# Substitutions in a nanobody against BQ2027_MB2009

The target is the cellulose/chitin binding protein BQ2027_MB2009 of *Mycobacterium bovis*.

Target sequence: ATARATLSVTSTWQTGFIARFTITNSSTAPLTDWKLEFDLPAGESVLHTWNSTVARSGTHYVLSPANWNRIIAPGGSATGGLRGGLTGSYSPPSSCLLNGQYPCT

Starting nanobody, numbered sequentially along the chain: EVQLVESGGGLVQPGGSLTLSCAASGSTSGIDYMAWYRQAPGKKRELVAGILRSGDTDYMDSVKGRFTISRDNAKNSVYLQMNSLRAEDTAVYYCAAIDVGGFSFDFYWGQGTLVTVSS

Predicted structure:
């Protein structure tokens, strides 16, 4: 694949979680205006993001770049995170997709 | 690199108070989130309270109204004022920080400070 993303939890507690994302550009051209989207189960939400902005539609979330990481050079990556709200047991995000094309790994 | 050093733990009676302190050193300009976590024996490490550089705070439900997190951005330090302590607050308390500088997202931990609440 020419690009890929990971999204993984780094910390969970009774009322929340923190997750990390990494977007890697393995192509020979700049990757611009990336978007990382995913669904969270009921009881989970995004409350804050780092190195991205977030939009929500129901249980679906779209992370968009910050100004400084909008362009990922060939062979480069951008990393950031989110803080989520949690009621009940933690379950990982589903349907994670980079740029509408590349499932998260 | 960021190093975090906690202080202020100890033995205290139920109903008592303690203040925990944590100072960050090293490359600190990118630190945004600072937090206190705790781990009691046989339990997973849990967020107790967190604070963004902006001053926005998070608390676990069981400590709301009893604990107050604060930070001094000039000193790269975070504090936890713990009042009305209970036996269930007994745990090792860990300082944590997230460095978001330079397109990164790096989570750092201190070594921990023990808080024991017993009569």
């Amino acid at each position: 694949a020419t690009a890929r993303a990971t999204l993984s939890v780094t910390s969970t507690w009774q009322t929340g979680f923190i997750a990390r994302f990494t977007i890697t550009n393995s192509s020979t051209a700049p990757l611009t205006d990336w978007k990382l989207e995913f669904d969270l189960p009921a009881g989970e939400s995004v409350l804050h993001t780092w190195n991205s902005t977030v939009a929500r539609s129901g249980t679906h979330y779209v992370l968009s770049p910050a100004n400084w990481n909008r362009i990922i050079a060939p062979g480069g990556s951008a990393t950031g995170g989110l803080r989520g709200g949690l009621t009940g047991s933690y379950s990982p995000p589903s349907s994670c997709l980079l740029n509408g094309q590349y499932p998260c790994t | 690199e960021v190093q975090l050093v906690e202080s202020g733990g100890g033995l205290v009676q139920p109903g008592g108070s303690l203040t925990l302190s944590c100072a960050a050193s090293g490359s600190t300009s990118g630190i945004d989130y600072m937090a206190w976590y705790r781990q009691a024996p046989g339990k997973k490490r849990e967020l107790v309270a967190g604070i963004l550089r902006s001053g926005d705070t998070d608390y676990m439900d069981s400590v709301k109204g009893r604990f107050t997190i604060s930070r001094d951005n000039a000193k790269n330090s975070v504090y936890l004022q713990m009042n009305s302590l209970r036996a269930e607050d007994t745990a090792v308390y860990y300082c944590a920080a997230i460095d978001v500088g330079g397109f990164s997202f790096d989570f750092y931990w201190g070594q921990g400070t023990l808080v024991t609440v017993s009569s």

All structures and changes in binding are computational predictions, not measurements.

## 1. Y33F

The CDR1 substitution Y33F leaves predicted binding essentially unchanged. Both rings lie against the target's I18 and W50, so the hydroxyl appears dispensable. The starting nanobody remains the parent sequence, on which each round builds until a variant improves on it.

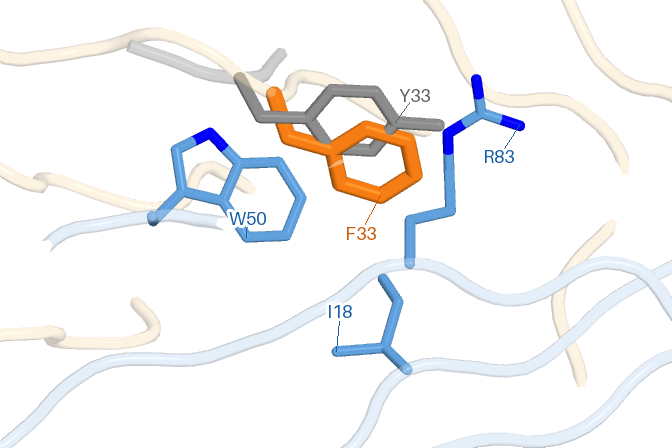
Y33F with the old side chain in gray, the new one in orange, and target I18, W50 and R83 in blue. Throughout, dashed lines are the polar contacts of just the one model drawn; the text follows the consensus of the predictions, so the two can differ.

## 2. D58Q

D58Q, in CDR2, brings a large predicted loss. The aspartate forms a salt bridge with the target's R83, whereas the glutamine variant cannot be placed reliably. Neutral glutamine cannot keep that ion pair, but this alone does not establish the cause.

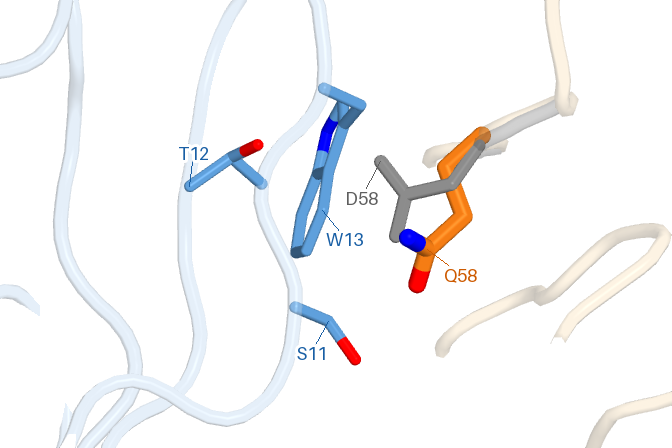
D58Q near target S11, T12 and W13, with the old binder laid onto the new pose.

## 3. I98V

With I98V in CDR3, the modelled interaction is about as strong as before. Isoleucine rests on the target's W50, while the shorter valine only grazes target I18. Reaching W50 from here seems optional, and the parent sequence keeps I98.

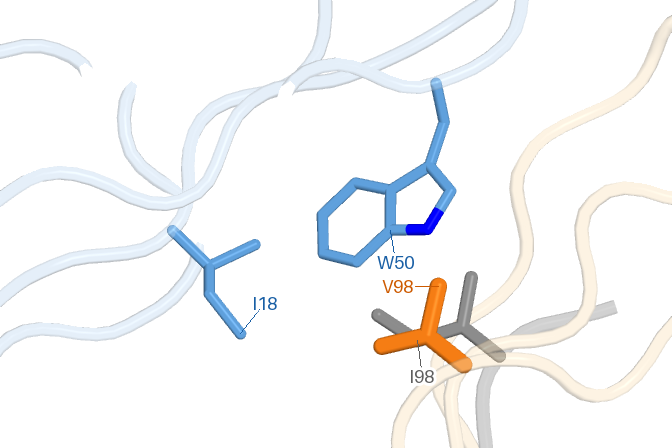
I98V beside target I18 and W50.

## 4. Y33S

Y33S gives no clear predicted gain or loss and is not retained. Serine gives up most of the ring's contact with target I18 and W50, while the binder's G101 and G102 gain backbone hydrogen bonds to target N51 and W68. These CDR3 contacts may compensate for the missing CDR1 ring.

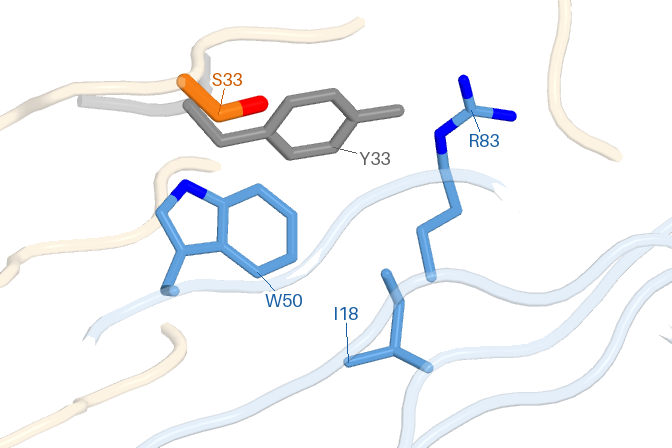
Y33S with target I18, W50 and R83.

## 5. V100H

The CDR3 substitution V100H is predicted to destabilize the complex severely. Valine offers a compact, nonpolar surface to the target's W50. The larger, more polar histidine may fit poorly beside that indole, although the variant yields no dependable structure to confirm this.

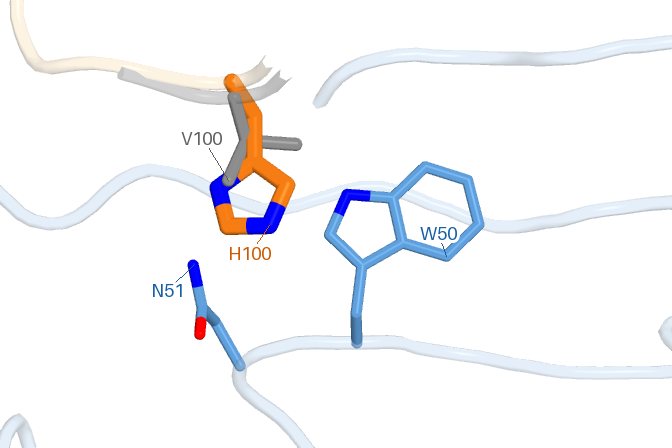
V100H near target W50 and N51, with the old binder superimposed on the new pose.

## 6. L52H and F105Y

Combining L52H in CDR2 with F105Y in CDR3 makes a far poorer predicted binder. In the parent sequence, L52 meets target H48 and W50, and F105 covers a strand surface formed by target I18, R20, W50 and T79 to G81. Both substitutions add polar groups that may be costly to bury. The variant's position is uncertain, and their effects cannot be separated.

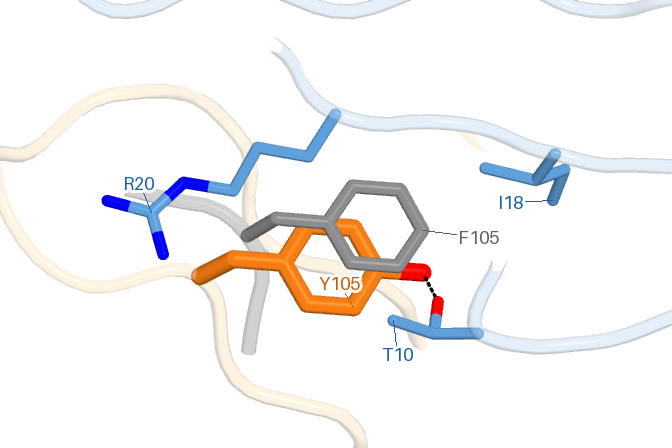
F105Y near target T10, I18 and R20, with the old binder laid onto the new pose.

## 7. L52T

The modelled interaction gets weaker with L52T. Leucine reaches the rings of the target's H48 and W50, and the shorter, polar threonine plausibly covers them less well. Its own contacts cannot be assigned with confidence.

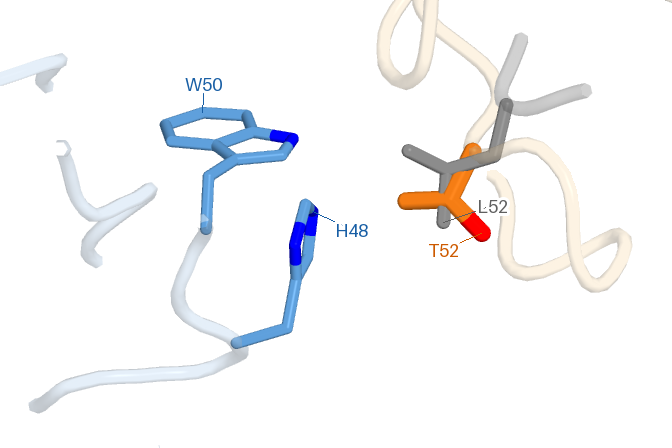
L52T beside target H48 and W50.

## 8. F105T

A large predicted loss follows F105T, and no reliable binding geometry emerges. Threonine is probably too small and polar to replace phenylalanine over the target's W50, G80 and G81. Glycines leave a strand's backbone exposed, offering room for a substantial hydrophobic side chain.

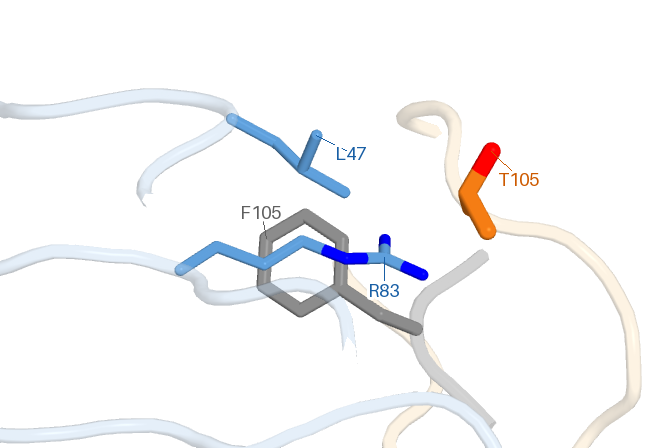
F105T near target L47 and R83, with the old binder overlaid on the new pose.

## 9. G102R

G102R, in CDR3, makes a better predicted binder. Glycine has no persistent target contact, whereas arginine lies against the target's loop residue W68 and forms a backbone hydrogen bond with it. A long, cationic side chain suits an electron-rich indole, which may explain the gain. Nearby, the binder's F103 exchanges target W68 for A78, and its G101 gains a backbone hydrogen bond to target N51. G102R enters the parent sequence.

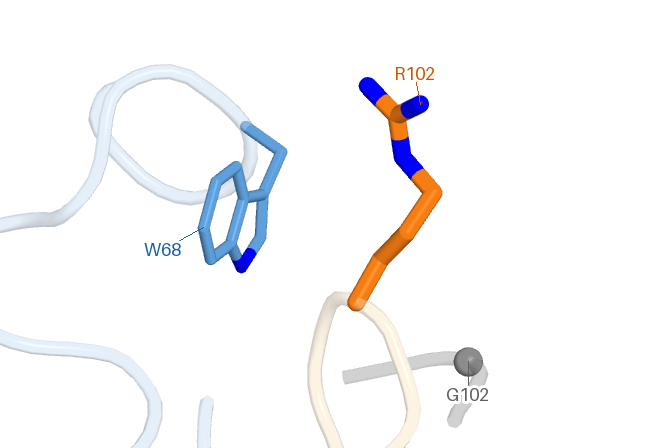
G102R beside target W68.

## 10. S104R

S104R, also in CDR3, is probably a predicted loss. The backbone hydrogen bond to target N51 survives, but arginine adds no partner of its own. Meanwhile the binder's Y33 leaves target I18 and W50, and its L52 leaves H48, suggesting that the extra bulk shifts the interface despite some new contacts elsewhere.

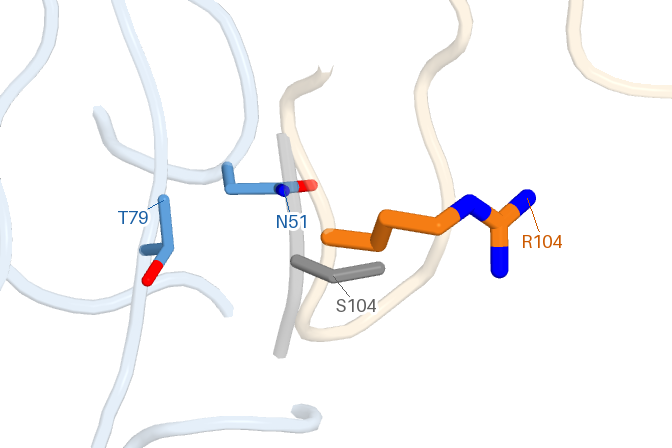
S104R with target N51 and T79.

## 11. V100L and F105N

Together, the CDR3 substitutions V100L and F105N greatly weaken the modelled interaction. Both original residues touch the target's W50, and the variant has no well-defined placement. A small, polar asparagine at 105 recalls the threonine of round 8, but this pair does not isolate its effect.

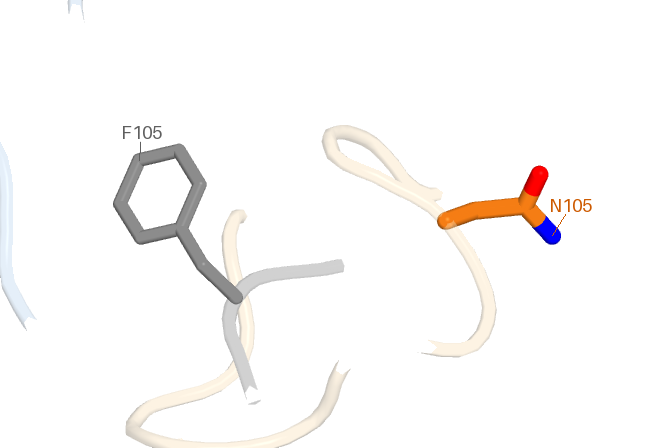
F105N with the old binder laid onto the new pose and no target residue close enough to draw.

## 12. F103T and S104R

The CDR3 pair F103T and S104R is predicted to destabilize the complex. F103 sits against target N69 and A78 and shares a main-chain hydrogen bond with T79, whereas threonine merely brushes T79. The binder's R104 keeps the bond to target N51, but its R102 loses the bond to W68. Removing the ring may loosen the loop, though S104R is already suspect alone.

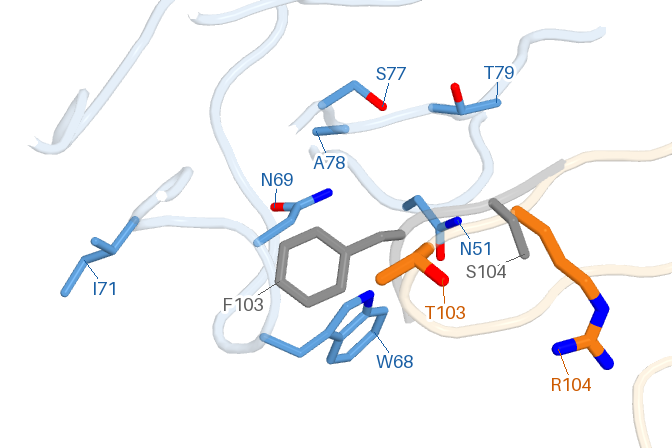
F103T and S104R among target N51, W68, N69, A78 and T79.

## 13. V100L

On its own, V100L probably makes a poorer predicted binder. Leucine retains target W50 and also reaches N51, but the binder's D32 no longer rests on W50, and its Y37 loses a hydrogen bond to target S11. The larger side chain may displace its neighbours. This milder result suggests that F105N contributes much of the loss in round 11.

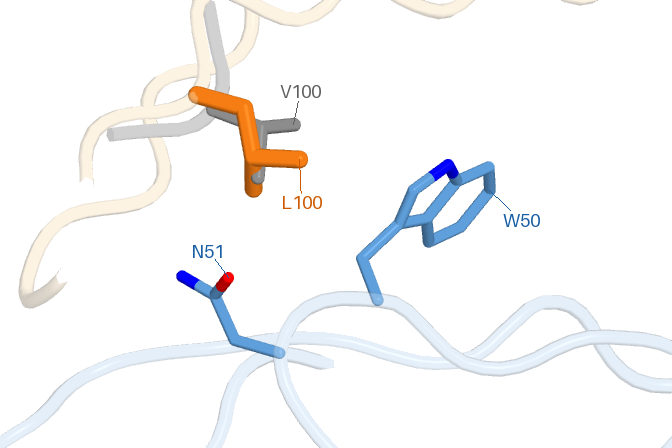
V100L beside target W50 and N51.

## 14. D58W and F105L

D58W in CDR2 and F105L in CDR3 together produce a predicted gain. Tryptophan gives up the salt bridge but stays against the target's R83. Leucine keeps contact with target W50, T79 and G80, loses G81, and replaces packing against R20 with a backbone hydrogen bond.

Position 105 therefore seems to need hydrophobic bulk more than aromaticity. The salt bridge also appears dispensable, leaving the D58Q result unexplained. Both substitutions join the parent sequence, with neither credited separately.

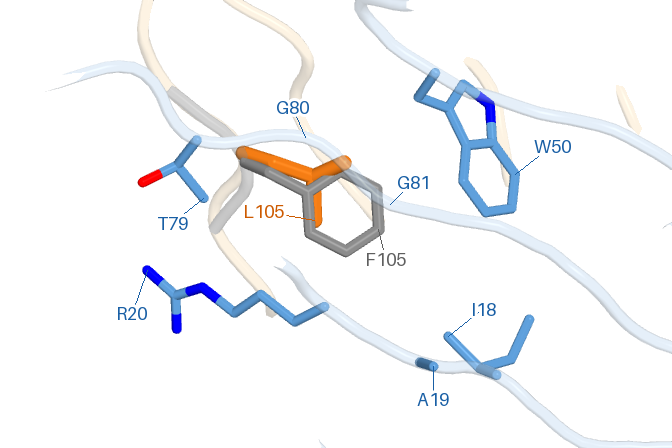
F105L among target I18, R20, W50, T79, G80 and G81.

## 15. I98F

The modelled interaction becomes much weaker with I98F in CDR3. Isoleucine contacts the target's I18 and W50 in the parent sequence, and a rigid phenyl ring may crowd that space. No trustworthy pose shows this, but it agrees with the earlier tolerance of the smaller valine.

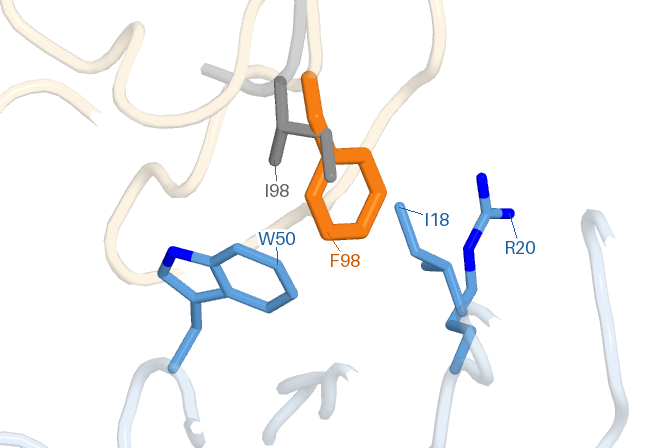
I98F with target I18, R20 and W50.

## 16. F107Y

F107Y, in CDR3, gives a far poorer predicted binder. Phenylalanine lies against target T10 and I18, while the tyrosine variant has no settled position. The added hydroxyl may be unable to find a hydrogen-bond partner there.

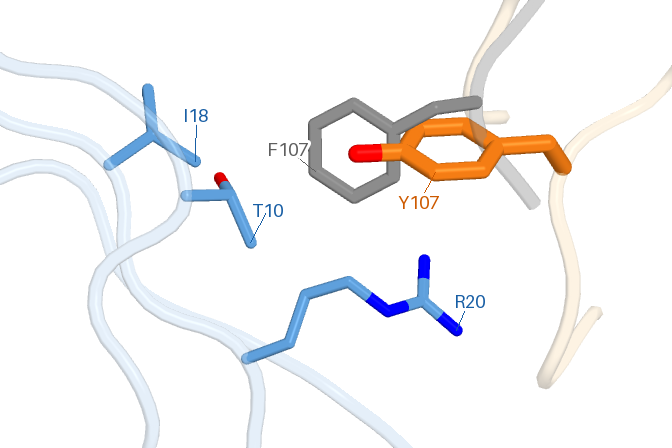
F107Y with target T10, I18 and R20.

## 17. F107W

F107W is predicted to stabilize the complex slightly. The indole keeps target I18 but not T10, and the binder's framework residues Y37 and D61 gain contact with target S11 and Q14, respectively. Since a larger ring is accepted, tyrosine's difficulty probably lies in its hydroxyl rather than its overall size. F107W is carried forward.

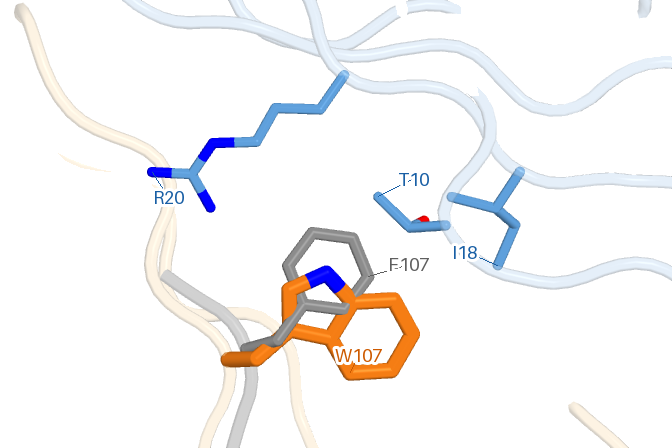
F107W with target T10, I18 and R20.

## 18. W58D

The CDR2 reversion W58D leaves the modelled interaction about level. Either residue contacts target W13 and R83, and aspartate restores the salt bridge to R83, now joined by the binder's D56. Ion pairing and aromatic contact thus seem interchangeable here. This points to F105L as the likelier source of the gain in round 14, although the background now differs. The parent sequence keeps W58.

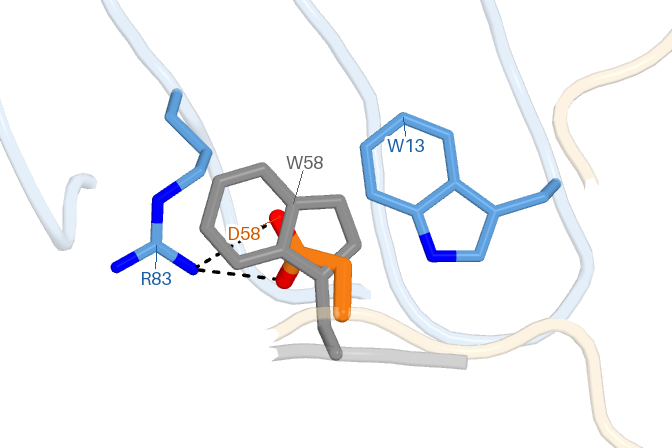
W58D beside target W13 and R83.

## 19. F103V

F103V, in CDR3, causes a large predicted loss. Phenylalanine's close contacts with target N69 and A78, and its main-chain bond to T79, give way to glancing contacts. The binder's G101 also loses its bond to target N51, and its R102 no longer lies against W68. As in round 12, a short, branched side chain seems unable to support this part of the loop.

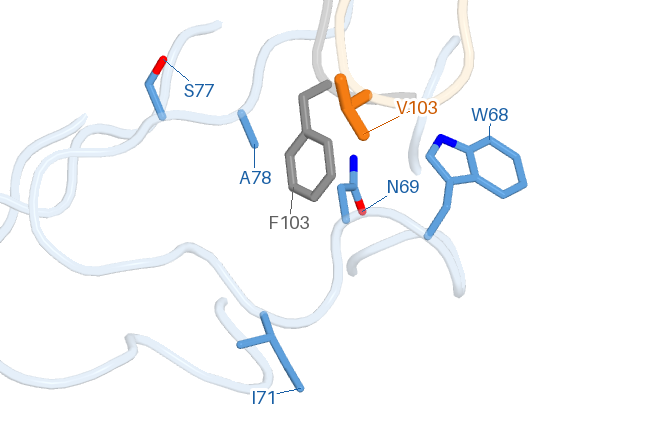
F103V among target W68, N69, I71, S77 and A78.

## The resulting design and the target's preferences

The best design is that of round 17, which carries D58W, G102R, F105L and F107W and is a far better predicted binder than the starting nanobody.

Final sequence: EVQLVESGGGLVQPGGSLTLSCAASGSTSGIDYMAWYRQAPGKKRELVAGILRSGDTWYMDSVKGRFTISRDNAKNSVYLQMNSLRAEDTAVYYCAAIDVGRFSLDWYWGQGTLVTVSS

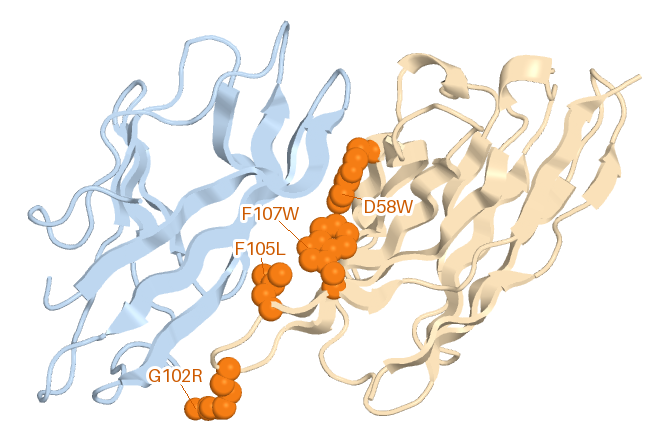
The final complex, with the target in pale blue, the binder in pale orange and side chains that differ from the start as orange spheres.

The predictions favor an interface led by CDR3, with nonpolar side chains around the target's W50 and I18 and backbone hydrogen bonds to its R20, N51, W68 and T79. The binder's D32, Y37, L47 and D61 add contacts whose importance is untested.

On the binder, the preferred residues are isoleucine or valine at 98, compact valine at 100, arginine at 102, phenylalanine at 103 and probably serine at 104. Position 105 favors a sizeable hydrophobe such as leucine, 107 tryptophan or phenylalanine, and 52 leucine. Position 33 is permissive, and 58 accepts aspartate or tryptophan beside target R83.

The predictions argue against polar replacements at 52 and 105, phenylalanine at 98, short branched residues at 103, glutamine at 58, tyrosine at 107 and histidine at 100. With less certainty, they also disfavor leucine at 100 and arginine at 104.